Interviewer: The target is a GNAT family acetyltransferase from Actinomycetes, and the binder is a nanobody.

Target sequence: MTEAGSWVIELADVNNPACEALLHDYYVEVSDRYYRLREGRDSTPEEIETGFPQMRSDDLAPPTGEFIVARRADDETALVGCVGLRRLRDDTGARVAELRRLYVRPELRRAGLGGSLLLCVEDVARVWGVTAMRLDTRLDLEEARALYLRHGWVEVPPFSDAFYAEVWYAKDL

Starting nanobody: QLQLVESGGGLVQAGGSMRLSCAASRNIEYWVTGWHRQAPGKQRELVAKIFLSTTDYADSVKGRFTISRDNTKNTVYLQMNSLKVEDTAVYYCAAQLFMSDDKYWGQGTQVTVSS

Where do they meet?

Designer: The target offers a helical surface, including Y27, Y34, Y35, R38, E39 and Q54, and a loop running from D161 to Y164. Numbering is sequential along each chain rather than by an antibody scheme. Every structure and outcome here is computed, not measured.

Interviewer: With the starting nanobody as the reference, what does D101E do?

Designer: D101, in CDR3, forms salt bridges with the target's R100 and R101. The replacement is predicted to be harmful, and no reliable pose emerges. The charge is unchanged, so the extra length may be the difficulty.

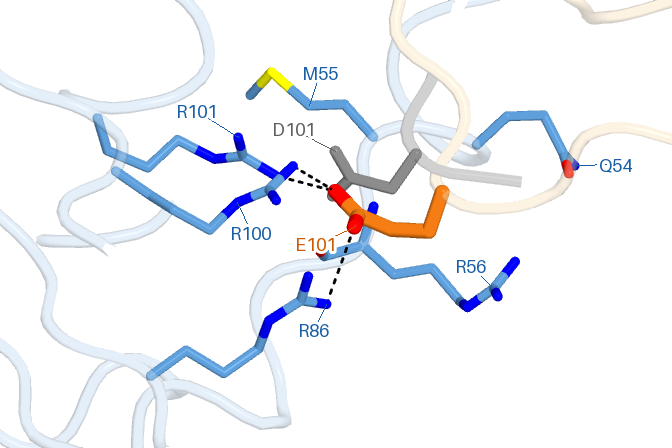
D101E near target Q54, R56, R86, R100 and R101, with the old side chain gray, the new one orange and target residues blue. These views use one predicted model apiece and draw its polar contacts as dashes; the discussion ignores those that don't recur across predictions.

Interviewer: And S53L, in CDR2?

Designer: The serine only grazes target R38 and E39. Leucine is predicted to be very harmful, leaving the binding geometry uncertain. A bulky hydrophobic group probably suits this charged spot poorly.

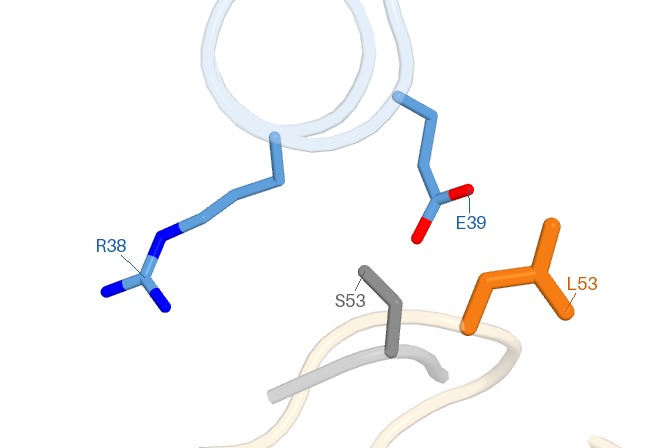
S53L beside target R38 and E39.

Interviewer: What about M99L?

Designer: M99 of CDR3 rests against target Y27 and V30. The prediction is that leucine is harmful, with no dependable complex. Its branched chain may not settle where flexible methionine can.

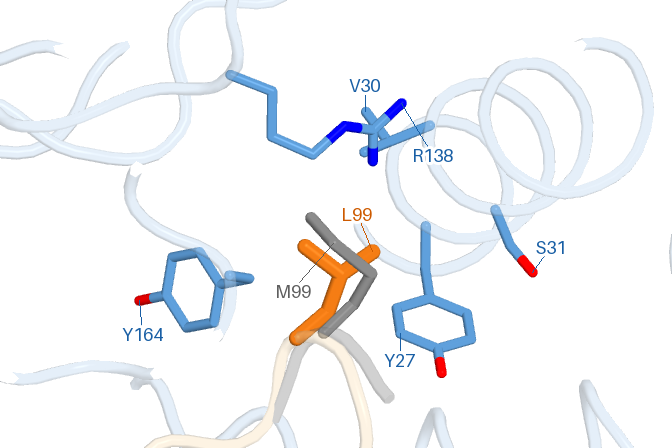
M99L with target Y27, V30, S31 and Y164.

Interviewer: How does L52V fare?

Designer: L52, in CDR2, lies against target Y35 and E39. Valine is predicted to be very helpful, and this design becomes the reference. V52 keeps only the E39 contact, while the neighbouring binder residue F51 gains packing on target R38. In CDR3, D101 trades target R101 for R86, and F98 loses a backbone hydrogen bond to target Y27. A shorter side chain may let CDR2 sit more comfortably on the helix.

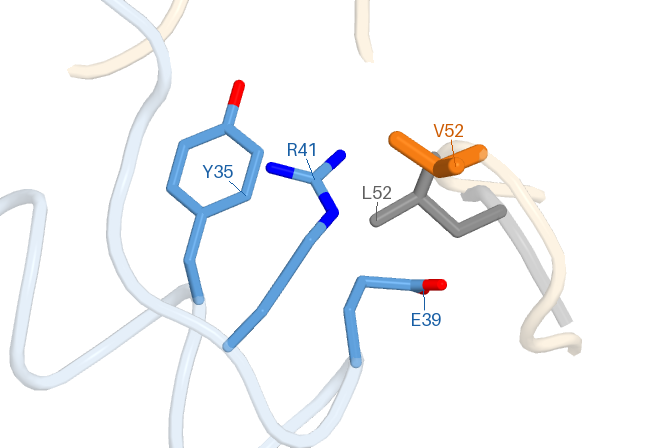
L52V among target Y35, E39 and R41.

Interviewer: What happens with G34M+T54Y+Q96W?

Designer: G34 in CDR1 skims target F163, T54 in CDR2 hydrogen-bonds to target R38 and E39, and Q96 in CDR3 packs along target A162 to Y164, with hydrogen bonds to that loop. Together the replacements are predicted to be very harmful, and the nanobody cannot be placed with confidence. All three add bulk, so crowding is plausible, but none can be singled out.

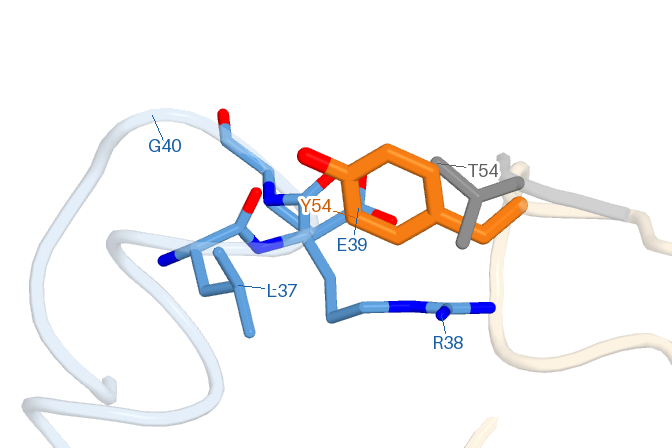
T54Y, laid onto the earlier design's pose, near target L37, R38, E39 and G40.

Interviewer: And D101W?

Designer: D101 now pairs with target R86 and R100, close to the similarly charged target D59. Tryptophan is predicted to be very harmful. There is no trustworthy pose, but its rings may be too large for this polar site.

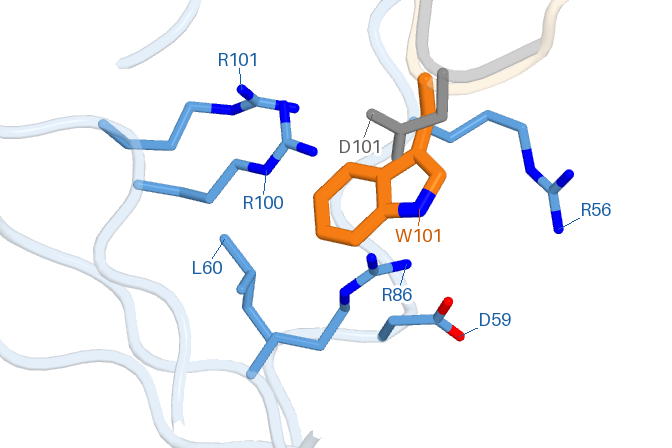
D101W with target R56, D59, R86, R100 and R101.

Interviewer: What does S100A do?

Designer: This CDR3 serine sits against target Q54. Alanine is predicted to be helpful and joins L52V in the reference. It keeps that contact, and the backbones of binder F98 and D101 gain hydrogen bonds to target Y27 and Q54, respectively. Binder M99 loses target Y27, and D101 its salt bridge to target R86. Dropping the hydroxyl may let the loop's backbone align better.

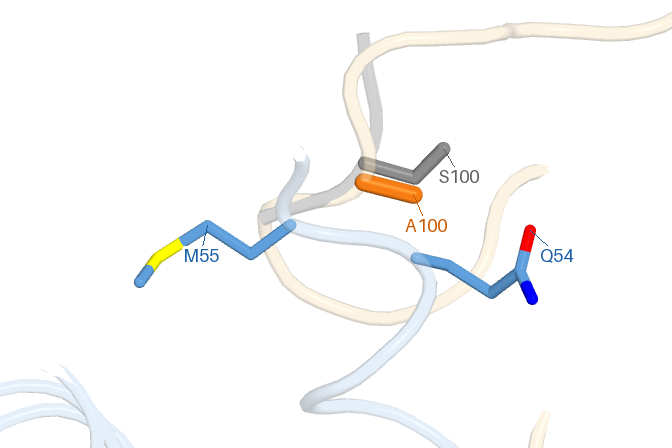
S100A beside target Q54 and M55.

Interviewer: How about D101Y?

Designer: Here D101 has salt bridges to target R100 and R101, touches R56 and shares that backbone bond with Q54. This design is predicted to be very harmful. Tyrosine keeps the backbone bond and both contacts and hydrogen-bonds to target R86, but the salt bridges go, as do binder T54's hydrogen bonds to target E39. Since glutamate also fares poorly, size seems a likelier common cause than lost charge.

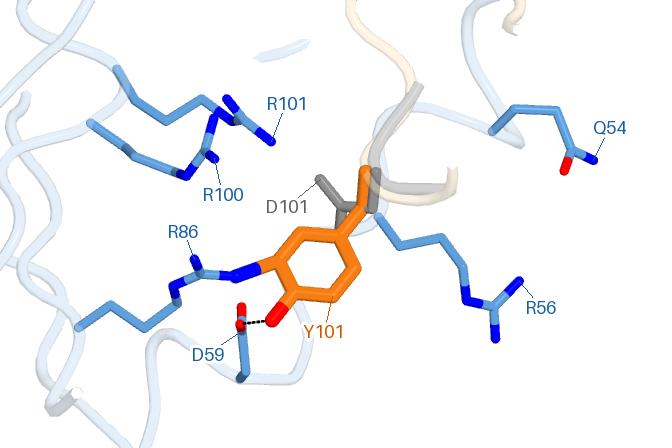
D101Y with target Q54, R56, R86, R100 and R101.

Interviewer: And V52D?

Designer: V52 leans on target E39. Aspartate is predicted to be harmful. It still touches E39, but puts two negative charges together, and binder F51, S53 and T54 each lose an interaction with target R38 or E39. Repulsion probably unsettles CDR2.

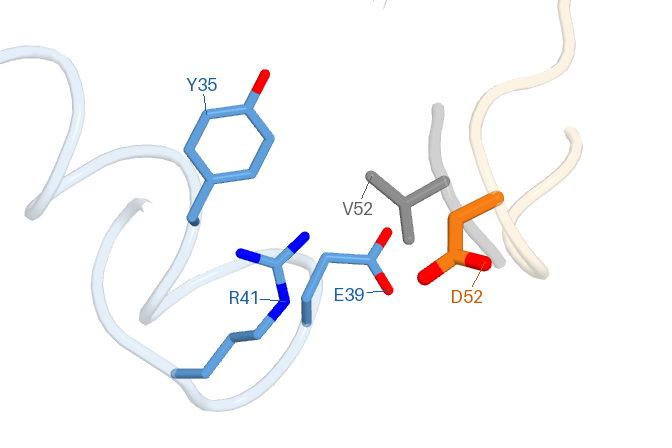
V52D among target Y35, E39 and R41.

Interviewer: What about F98N?

Designer: F98, in CDR3, contacts target Y27, V30, S31, Y34 and R138. Predictions mark asparagine as very harmful, without a convincing pose. A small polar amide is probably a poor substitute for a hydrophobic group among these tyrosines.

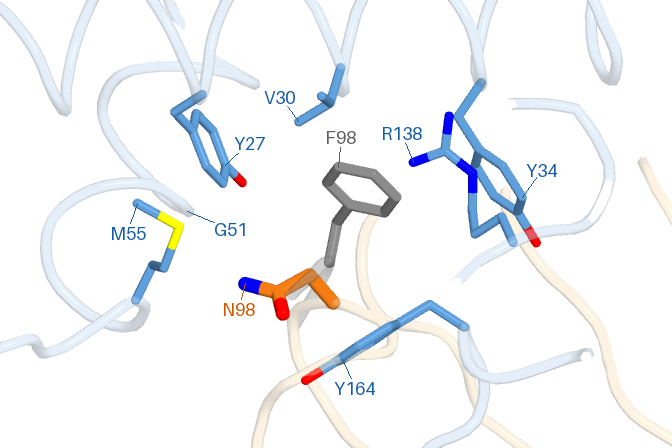
F98N, laid onto the earlier design's pose, with target Y27, V30, Y34, R138 and Y164.

Interviewer: And Q96Y?

Designer: Q96 lies along target A162, F163 and Y164 and hydrogen-bonds to the F163 backbone. Tyrosine is predicted to be very harmful, and the complex is left unresolved. A rigid ring likely cannot reproduce the slender amide's fit and bond.

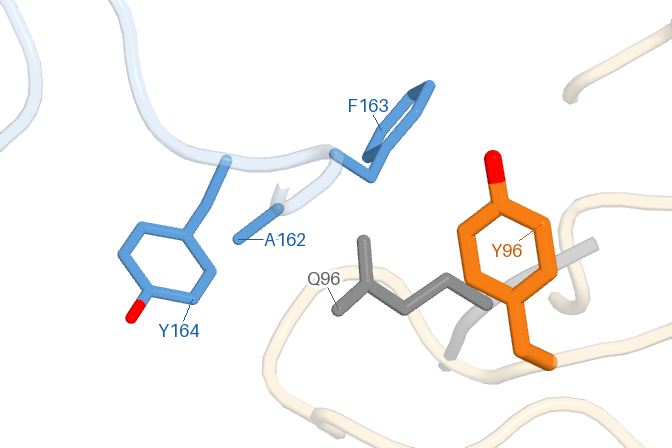
Q96Y beside target A162, F163 and Y164.

Interviewer: What does V32I do, in CDR1?

Designer: In the reference, V32 touches only target F163. Isoleucine is predicted to be helpful and is carried forward. It also reaches target Y34 and Y164, suggesting that the extra carbon fills space between helix and loop. Elsewhere, binder M99 exchanges target V30 for Y27.

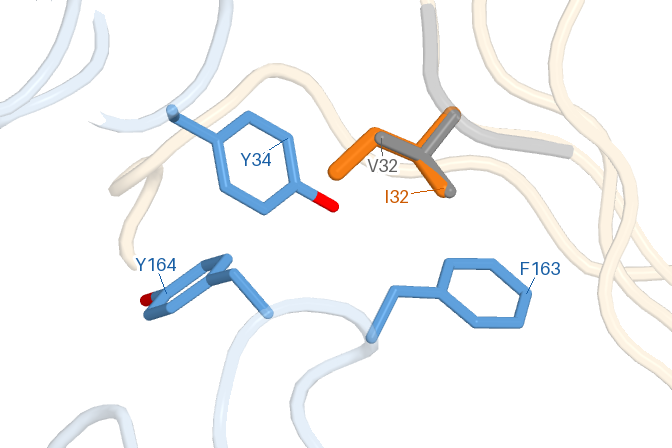
V32I with target Y34, F163 and Y164.

Interviewer: How does V52L+A94D+F98Y fare?

Designer: V52 contacts target E39, A94 in CDR3 contacts target F163, and F98 sits among target Y27, Y34 and Y164. The combination is predicted to be very harmful, with no credible pose. Leucine at 52 already ranks well below valine, aspartate may bury a charge against F163, and tyrosine adds a hydroxyl to accommodate. Their shares cannot be separated.

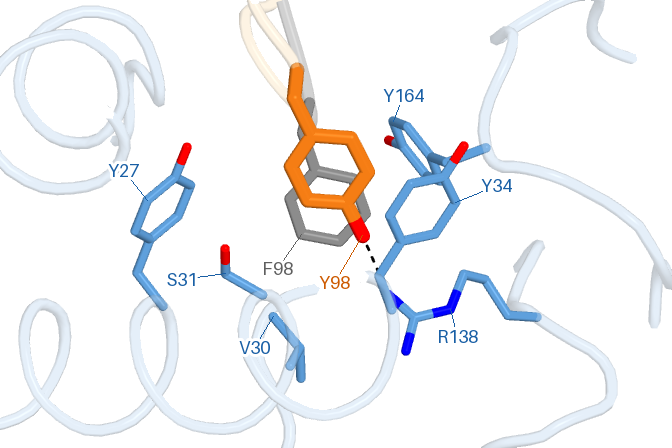
F98Y among target Y27, V30, S31, Y34, R138 and Y164.

Interviewer: And A95T?

Designer: A95, in CDR3, only brushes target F163. Threonine is predicted to be harmful. Its contact is just as marginal and nothing else shifts, so the contacts do not explain the result.

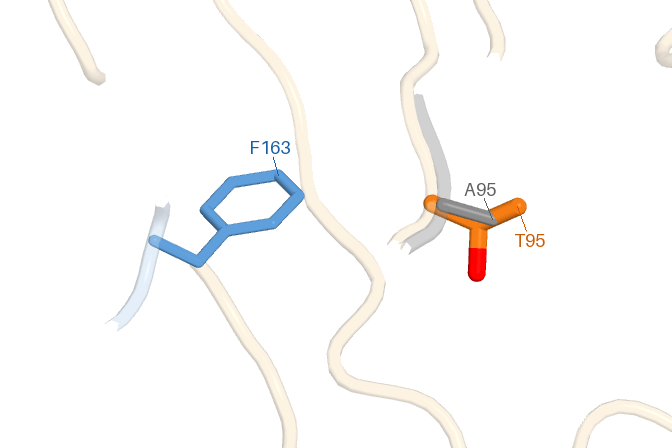
A95T beside target F163.

Interviewer: What happens with F51H+F98L+D101A?

Designer: F51 in CDR2 rests on target Y34, Y35 and R38, F98 occupies its tyrosine-rich patch, and D101 pairs with target R100 and R101 near D59. The set is predicted to be helpful and becomes the reference. H51 stays on target Y34 and Y35 and adds a hydrogen bond to Y34. L98 keeps target S31, Y34 and the backbone bond to Y27. A101 touches target R56 and retains the Q54 backbone bond, shedding both the salt bridges and the nearness of like charges. The new bond and reduced repulsion may outweigh the losses, though no single replacement can take the credit.

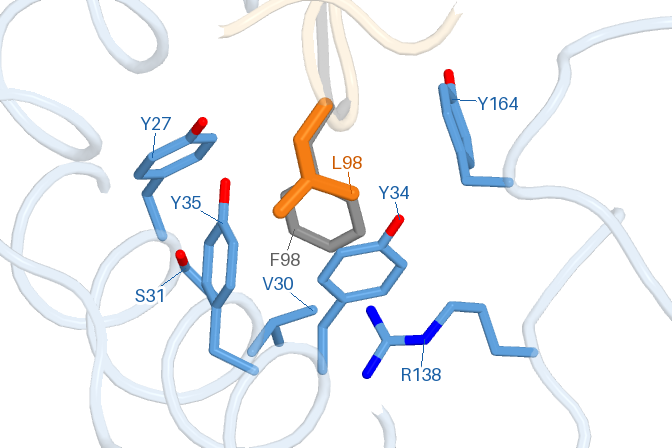
F98L among target Y27, S31, Y34, Y35 and Y164.

Interviewer: Which design is best overall?

Designer: That one, V32I+F51H+L52V+F98L+S100A+D101A. Its modelled interface is confident and ranks far above the starting one.

Its sequence: QLQLVESGGGLVQAGGSMRLSCAASRNIEYWITGWHRQAPGKQRELVAKIHVSTTDYADSVKGRFTISRDNTKNTVYLQMNSLKVEDTAVYYCAAQLLMAADKYWGQGTQVTVSS

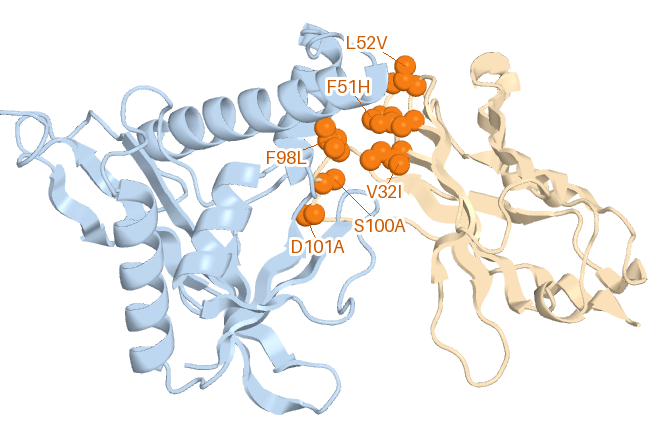
The final complex, with the target pale blue, the binder pale orange and side chains that differ from the start as orange spheres.

Interviewer: So what does this target want from a binder?

Designer: The predictions favor surrounding target F163 with binder I32, H36, L46, K49, A94, Q96 and K103, with K49 and Q96 bonding to its backbone. Against the target's helices, they favor hydrophobic side chains at binder 97 and 98, flexible methionine at 99, and small residues at 100 and 101, where the salt bridges appear dispensable. In CDR2 they favor a ring at 51, compact, uncharged valine at 52, and small hydroxyl groups at 53 and 54 to bond with target R38 and E39. They disfavor bulk at binder 53, 95, 96 and 101, a small polar residue at 98, and a negative charge at 52 facing target E39.